Q: The target is the S4 RNA-binding domain of tyrosine--tRNA ligase from Rhodopirellula baltica: LWIVEALQTAKLCNSGGDARRALSEGGVYVNNTRVEDVQKRLTVDDLDGRSVLVLRRGKRKYALLKI

The starting binder is a nanobody, numbered sequentially rather than by an antibody scheme: QVQLQESGGGLVQAGGSLRLSCAASGNISRIAGMGWYRQAPGKERELVASITAEFPTDYADSVKGRFTISRDNAKNTVYLQMNSLKPEDTAVYYCAAVNLGENGTFSFDEDDVDYWGQGTQVTVSS

Backbone model:
Amino acid sequence: LWIVEALQTAKLCNSGGDARRALSEGGVYVNNTRVEDVQKRLTVDDLDGRSVLVLRRGKRKYALLKI
Amino acid sequence: QVQLQESGGGLVQAGGSLRLSCAASGNISRIAGMGWYRQAPGKERELVASITAEFPTDYADSVKGRFTISRDNAKNTVYLQMNSLKPEDTAVYYCAAVNLGENGTFSFDEDDVDYWGQGTQVTVSS
């Protein structure tokens, strides 16, 4: 699952442009690890044994994402 | 209803340490995250540290490396270990809890916080 799509599905971003901008500004985290690659694809390895991913935009906005 | 009870505040000299506790009780099954805010006199309330049910943590830049947030799930209690305290850390510290939204989202924006504790005073003298 592509990170730009994930951010829109999770409603942390309202468009692909918004998602790419959030990523370029360093404001996107998966399980508290900053995502620096706009082309990152989320896989089961990113779950780290959990049932959901914790996406964050900025310091305060979170979404749980099931993949 | 959820109740949050803070404890552990007090007076400490600069360089010292305190550990704050926040016990959550009531209907806690929907809580997605908890955090600590602080408000110094004449300042806006600021998010200091946050912890989620899946255990990612985050901190304000001003406290990174000095403060540690943790959780004891058996006691439904969140802790803030504050080390290397400075006079600038003087504030009322508030425990906060946020519910998981129906769409799987939640936010630590101050207006989105669902439950607040009463606050505990931390005073750091020079």

How does it sit on the target?

A: The structures and binding effects here are computed, not measured, and may be mistaken. The binder's CDR3 runs along a target strand, with Gly104, Phe106 and Phe108 making backbone hydrogen bonds to target Leu64, Tyr62 and Arg60 respectively. Both phenylalanines rest against that tyrosine, and binder Asp109 forms a salt bridge with target Lys61. In CDR2, Thr52 touches target Tyr62, Glu54 and Pro56 meet target Val54, and Asp58 pairs with target Arg56 and Lys59.

Q: Are the binder replacements Thr52Trp and Pro56Phe expected to increase affinity?

A: No, a decrease is expected. Thr52 lies against target Tyr62 and Pro56 against target Asn32 and Val54, whereas the variant cannot be placed reliably. Two large rings may be more than this space accepts.

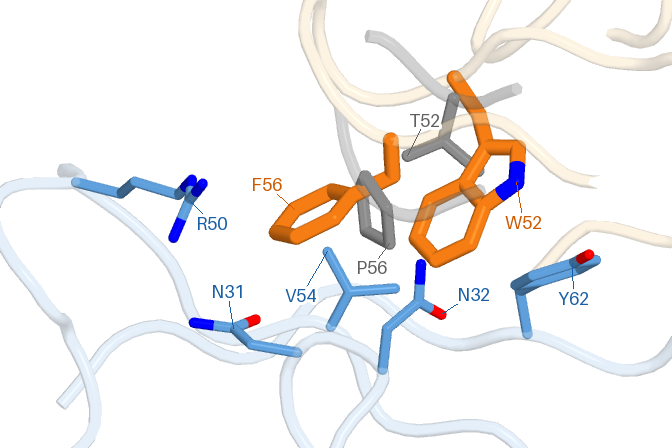
Thr52Trp and Pro56Phe near target Asn32, Val54 and Tyr62, with old side chains gray, new ones orange and target residues blue. In every panel, a dashed line is a polar contact in that particular model; a bond that most other predictions lack is treated as absent in the text.

Q: Do Asp58Gly and Ser107Tyr weaken or strengthen binding?

A: They are predicted to weaken it. Glycine cannot keep Asp58's salt bridges to target Arg56 and Lys59, and tyrosine adds bulk where Ser107 only grazes target Arg60 and Lys61. Either could matter, but the variant's position is uncertain.

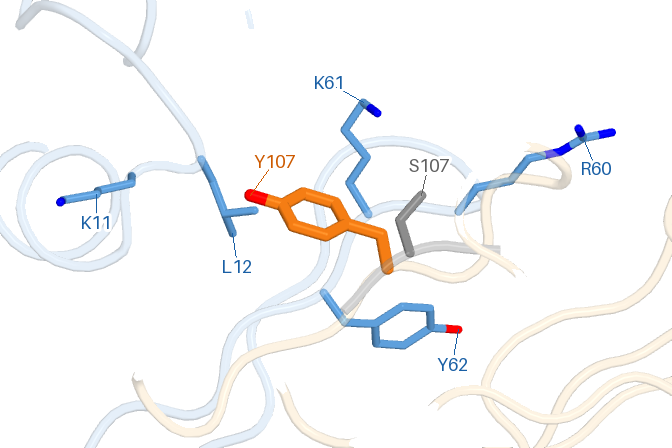
Ser107Tyr, overlaid on the earlier design's pose, near target Arg60, Lys61 and Tyr62.

Q: With Glu54Asp and Asp114Asn, does the binder hold more tightly or more loosely than the best design so far?

A: Neither; it is predicted to bind about as well, so the starting design stays. The shorter Asp54 gives up packing on target Val52 and Val54 and just brushes target Arg50, which suggests that packing contributes little. Binder position 114 has no lasting contact in either form.

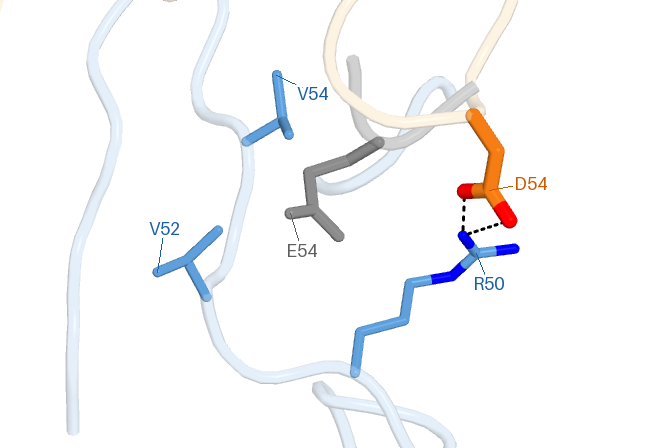
Glu54Asp beside target Arg50, Val52 and Val54.

Q: Should Glu54Ile, Leu100Phe and Gly104Pro raise affinity?

A: No, it is expected to fall. The original residues touch target Val52, Val54 and Leu64, and no dependable arrangement emerges for the new ones. Proline restricts the backbone and lacks an amide hydrogen, so it may disturb Gly104's pairing with target Leu64, though this step does not isolate it.

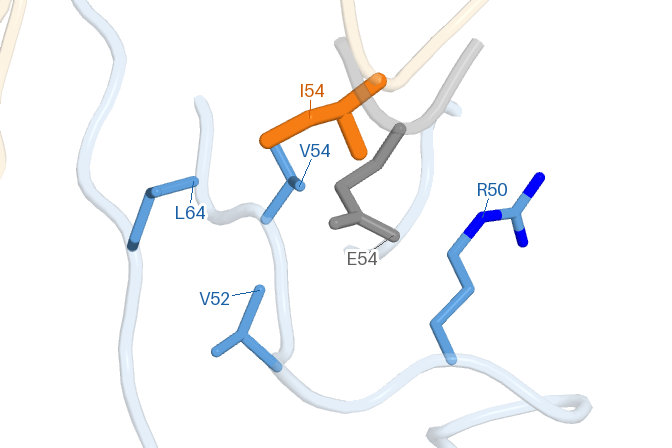
Glu54Ile with target Arg50, Val52, Val54 and Leu64.

Q: Does Glu54Ser with Leu100Phe strengthen binding or weaken it?

A: It weakens predicted binding and leaves the binder's placement unresolved. Since Glu54's contacts with the target valines seem dispensable, suspicion falls on the rigid ring replacing Leu100 against target Leu64, but the serine is not cleared.

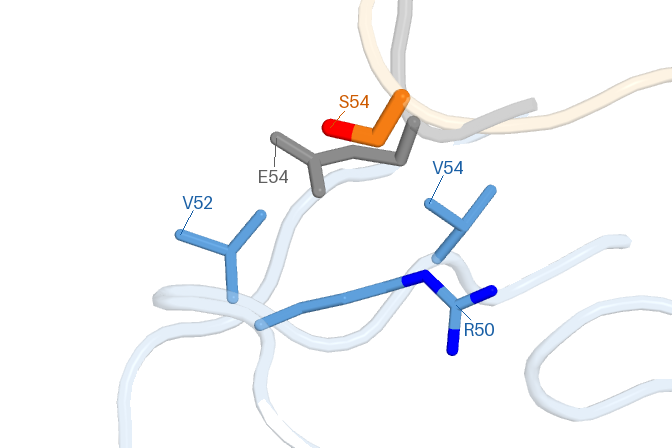
Glu54Ser near target Arg50, Val52 and Val54.

Q: Is binding tighter or looser with Thr57Val and Phe106His?

A: Looser, by prediction, with no trustworthy pose. Thr57's hydrogen bond to target Asn32 uses its backbone, which valine retains. The likelier cost is putting a smaller, more polar ring where Phe106 packs against target Tyr62 and Leu64.

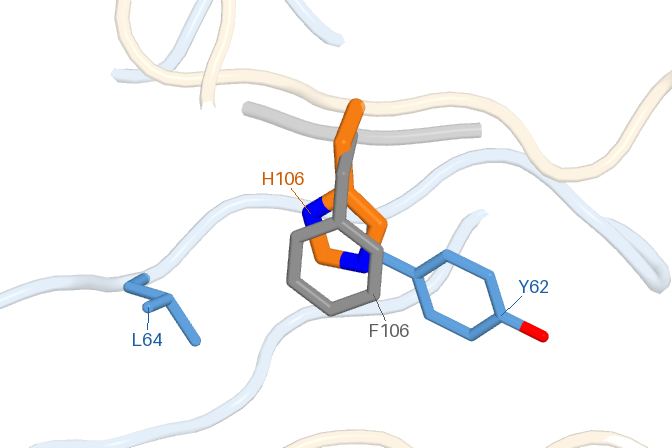
Phe106His beside target Tyr62 and Leu64.

Q: Is a gain in affinity expected from Leu100Asp and Gly104Arg?

A: No, little change is expected, and neither is kept. Asp100 loses the leucine's contact with target Leu64, while Arg104 preserves the backbone bond to that residue and adds packing, perhaps in compensation. Elsewhere, binder Glu54 gains hydrogen bonding to target Ser51, and binder Asp58 loses its bridge to target Lys59.

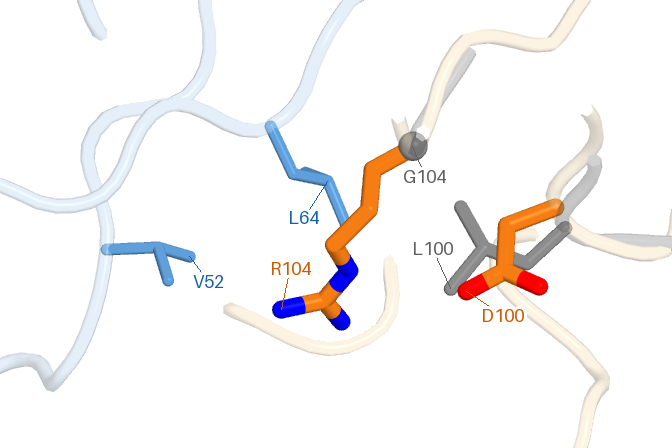
Leu100Asp and Gly104Arg near target Val52 and Leu64.

Q: Do Ser50Phe, Asp58Ile and Leu100Glu weaken or strengthen the interaction?

A: They weaken it in the prediction, and the new contacts cannot be assigned. A ring replaces a serine that skims target Tyr62, the charge facing target Arg56 and Lys59 disappears, and an acid replaces the leucine on target Leu64. Their effects cannot be separated.

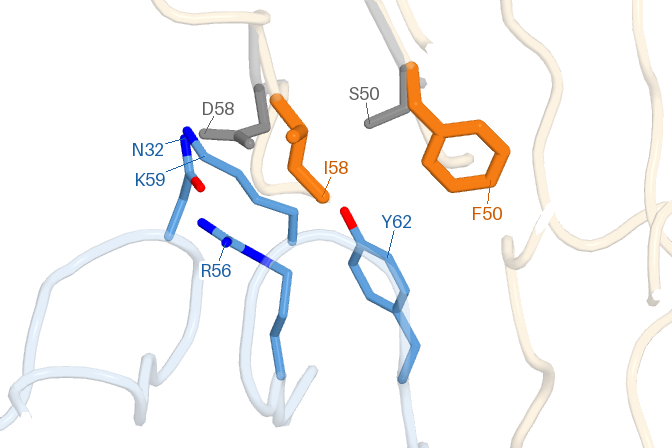
Ser50Phe and Asp58Ile, overlaid on the earlier design's pose, near target Arg56, Lys59 and Tyr62.

Q: Does the variant with Thr52Val and Thr105Asp bind more tightly or more loosely?

A: Its computed binding is about the same, so it is set aside. Val52 reaches target Val54 as well as Tyr62, while Asp105 trades packing on target Ala63 for glancing contacts. Binder Phe55 gains packing as Glu54 and Pro56 lose some, so the changes may cancel.

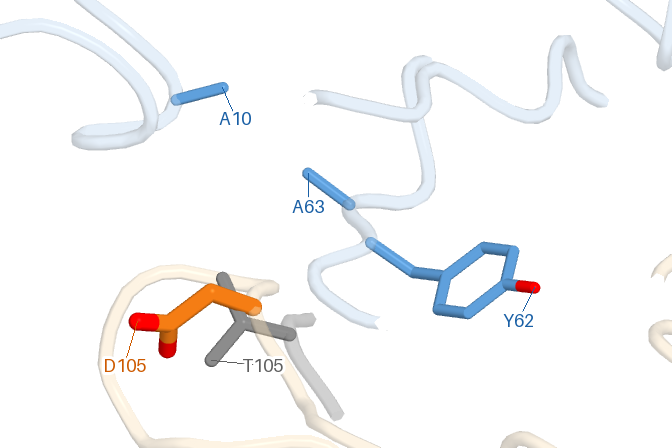
Thr105Asp near target Ala10, Tyr62 and Ala63.

Q: Are Gly104Ser and Ser107Gly expected to improve affinity?

A: No, it is expected to hold level, and the starting design remains the reference. Ser104 keeps the backbone bond to target Leu64 and packs against it, while Gly107 stays at the fringe of target Arg60 and Lys61. Some CDR2 packing shifts toward Phe55 without evident benefit.

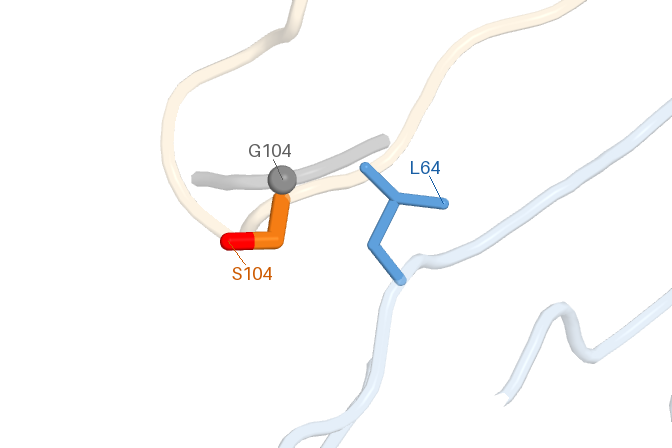
Gly104Ser beside target Leu64.

Q: Do Val98Leu, Asn103Ala and Thr105Glu weaken or strengthen binding?

A: They are predicted to strengthen it, and all three enter the best design so far. Where Asn103 only brushes target Lys11, the small, nonpolar Ala103 settles against target Ala10 and Lys11 at the end of a helix. Glu105 loses packing on target Ala63 but brings a negative charge near that lysine, and position 98 stays off the interface. Binder Phe55 also gains contacts while Thr52, Pro56 and Asp58 lose some. The alanine's fit is a plausible contributor, though it is not isolated.

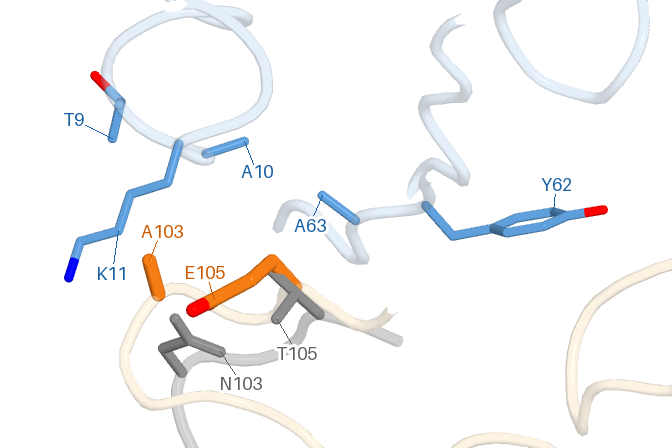
Asn103Ala and Thr105Glu near target Ala10, Lys11, Tyr62 and Ala63.

Q: Against that new reference, do Gly104Ala and Asp112Pro make binding tighter or looser?

A: Far looser, according to the prediction, and the complex has no clear geometry. In the reference, Gly104 bonds to target Leu64 and Asp112 forms a salt bridge with target Lys61. Because position 104 accepts serine and arginine in earlier steps, proline is the stronger suspect, possibly through reshaping CDR3.

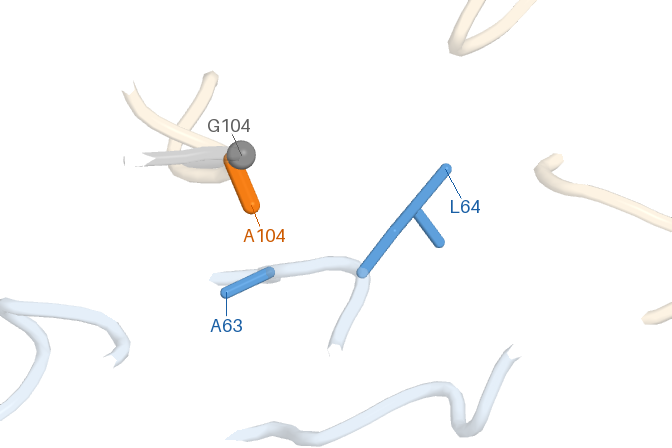
Gly104Ala beside target Ala63 and Leu64.

Q: Should Ala103Tyr and Phe106Ile increase affinity?

A: No, a large decrease is expected. Tyrosine may crowd the spot Ala103 occupies by target Ala10 and Lys11, and branched isoleucine may not reproduce Phe106's flat contact with target Tyr62 and Leu64. Without a reliable structure, both remain inferences.

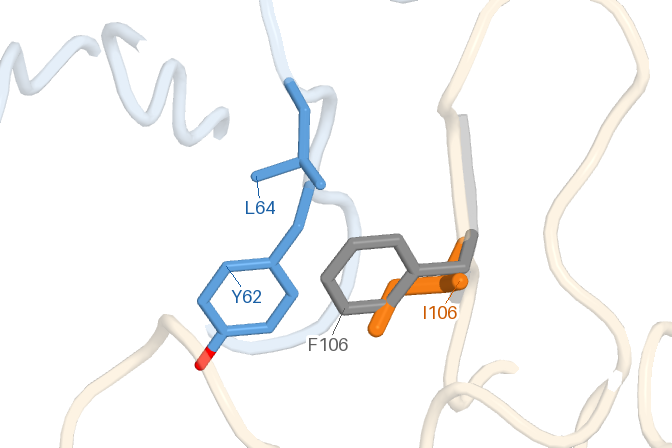
Phe106Ile near target Tyr62 and Leu64.

Q: Do Thr52Val and Pro56Val weaken or strengthen binding?

A: They strengthen predicted binding greatly, and both are carried forward. By this stage neither Thr52 nor Pro56 holds a steady contact. Val52 now packs against target Val54 and Tyr62, and Val56 against target Asn31 and Val54, so compact nonpolar side chains seem to suit this hydrophobic patch. Binder Thr57 also bonds to target Asn32 and binder Ala32 meets target Leu64, although Asp112's salt bridge goes. Thr52Val brings no gain in its earlier pairing, so Val56 or the surrounding sequence probably matters.

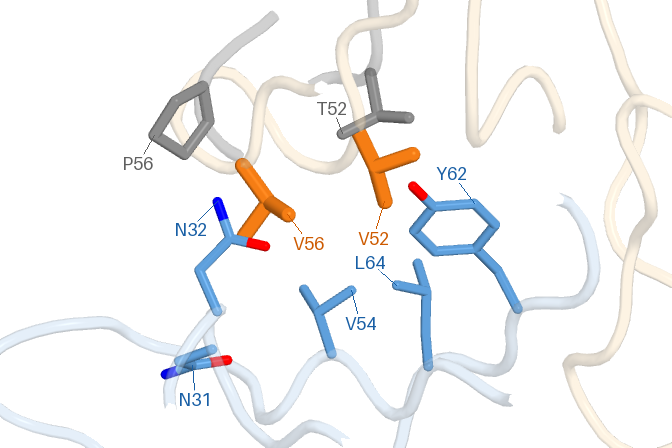
Thr52Val and Pro56Val with target Asn31, Asn32, Val54 and Tyr62.

Q: With Ala32Val and Leu100Phe added, is the hold tighter or looser?

A: Looser, as modelled. Val32 keeps the alanine's contact with target Leu64, but Phe100 loses the leucine's. Every variant carrying Leu100Phe has fared worse, although never with that replacement alone, and Asp100 loses the same contact without a net penalty.

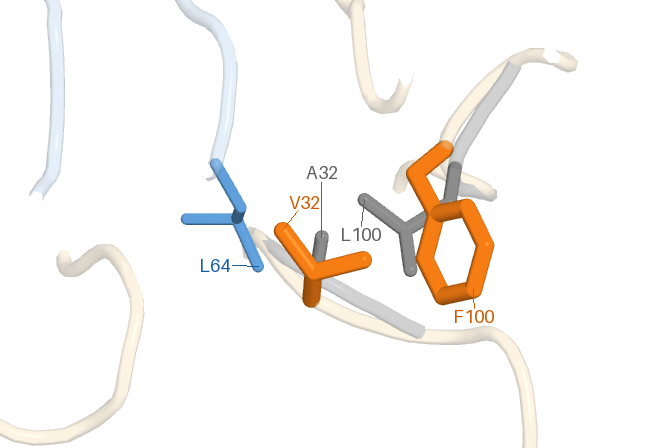
Ala32Val and Leu100Phe beside target Leu64.

Q: Are Asp58Glu, Gly104Asp and Phe108Asn expected to raise affinity?

A: No, a steep fall is expected. Asn108 keeps the backbone bond and packing with target Arg60 but loses the ring's contact with target Tyr62, the likeliest cause. Position 58 remains marginal, and Asp104 still pairs with target Leu64. Binder Phe106 also slips off target Ala63, and Phe55 takes over Thr57's bond to target Asn32.

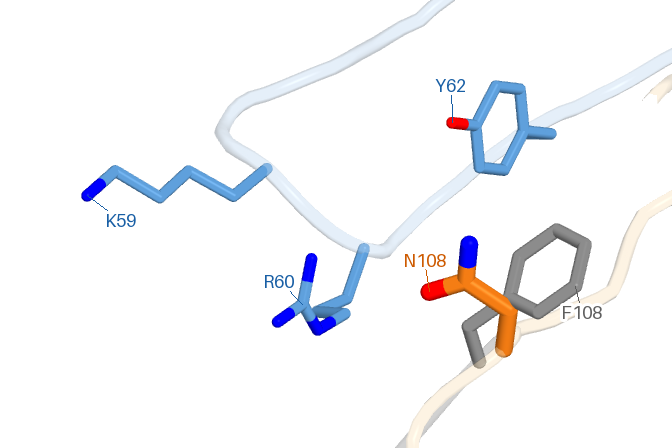
Phe108Asn near target Lys59, Arg60 and Tyr62.

Q: Do Val56Gly and Phe106Tyr strengthen or weaken binding?

A: They are predicted to weaken it sharply, leaving no convincing pose. Glycine removes the side chain lying on target Asn31 and Val54, while tyrosine adds a hydroxyl to a ring packed among target Tyr62, Ala63 and Leu64. Either could spoil a largely nonpolar fit.

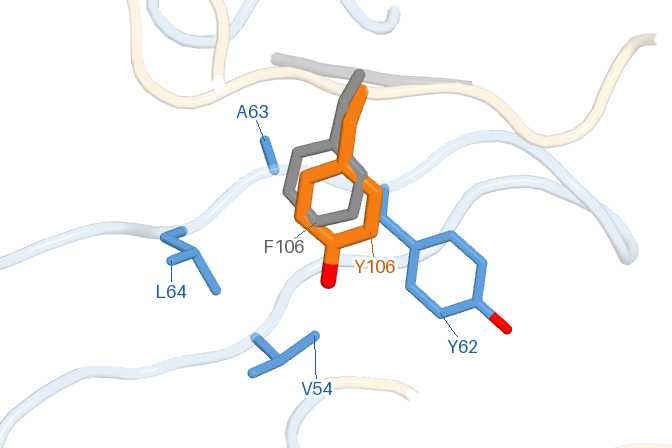
Phe106Tyr with target Val54, Tyr62, Ala63 and Leu64.

Q: Does the variant with Ala32Gly and Asn99Arg bind more tightly or more loosely?

A: More tightly, by prediction, and it becomes the best design so far. The contacts do not explain why. Gly32 only grazes target Leu64 where alanine packs against it, position 99 has no steady target contact before or after, and binder Phe106 loses its contact with target Ala63.

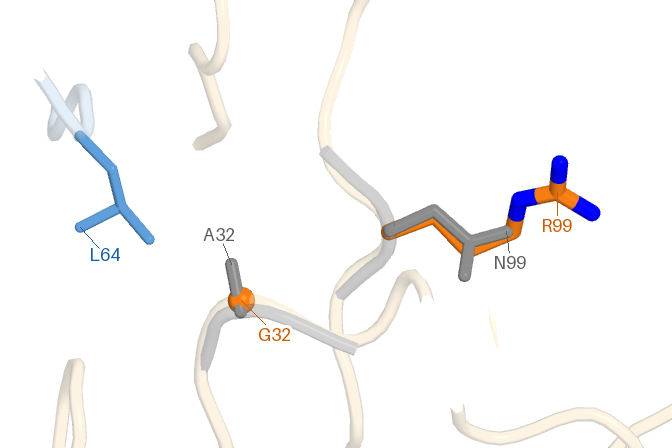
Ala32Gly and Asn99Arg with target Leu64.

Q: Is higher affinity expected from Glu105Leu and Ser107Arg?

A: No, much lower affinity is expected. Position 105 moves from target Lys11 to Leu12, and Arg107 presses against target Lys61, which the serine hardly reaches. Binder Asp109 loses its salt bridge to Lys61, and Ala103 leaves target Ala10 and Lys11. Removing an acid and adding a base probably suits this lysine-bearing surface poorly.

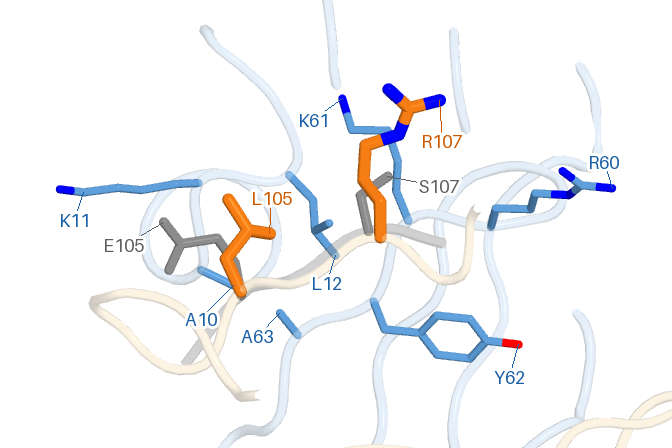
Glu105Leu and Ser107Arg near target Ala10, Lys11, Leu12 and Lys61.

Q: Which design comes out best overall?

A: The one carrying Ala32Gly, Thr52Val, Pro56Val, Val98Leu, Asn99Arg, Asn103Ala and Thr105Glu. It has a confidently modelled interface and is predicted to bind far better than the start: QVQLQESGGGLVQAGGSLRLSCAASGNISRIGGMGWYRQAPGKERELVASIVAEFVTDYADSVKGRFTISRDNAKNTVYLQMNSLKPEDTAVYYCAALRLGEAGEFSFDEDDVDYWGQGTQVTVSS

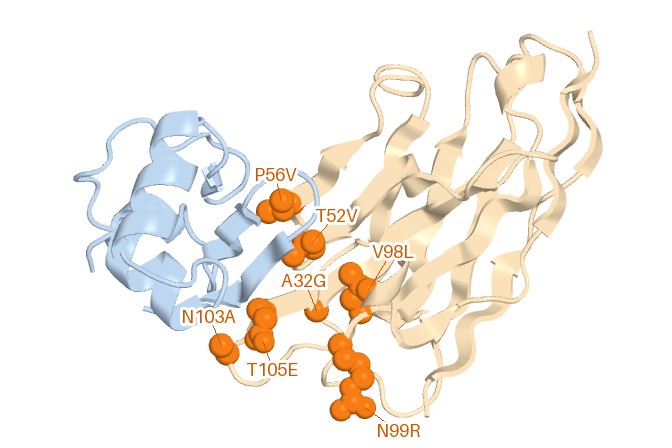
The final complex, with the target pale blue, the binder pale orange and side chains that differ from the start as orange spheres.

Q: What does this target want from a binder?

A: The predictions favor a CDR3 whose backbone pairs with target Leu64, Tyr62 and Arg60 through positions 104, 106 and 108, with phenylalanines at 106 and 108 against the tyrosine. In CDR2 they favor valines at 52 and 56, which join Phe55 around target Val54, while Thr57 bonds to target Asn32. At the edges they favor Leu100 on target Leu64, a small Ala103 by target Ala10, and acids at 105 and 109 near target Lys11 and Lys61. Binder Gly32 and Arg99 are favored as a pair, for reasons the contacts leave open.

Because the replacements come in groups, the warnings are inferences. The predictions disfavor changing Phe106 or Phe108, putting large rings at 52 and 56 or at 100, introducing proline at 104 or 112, removing the acid at 58, and making the binder more positive where it faces the target's lysines.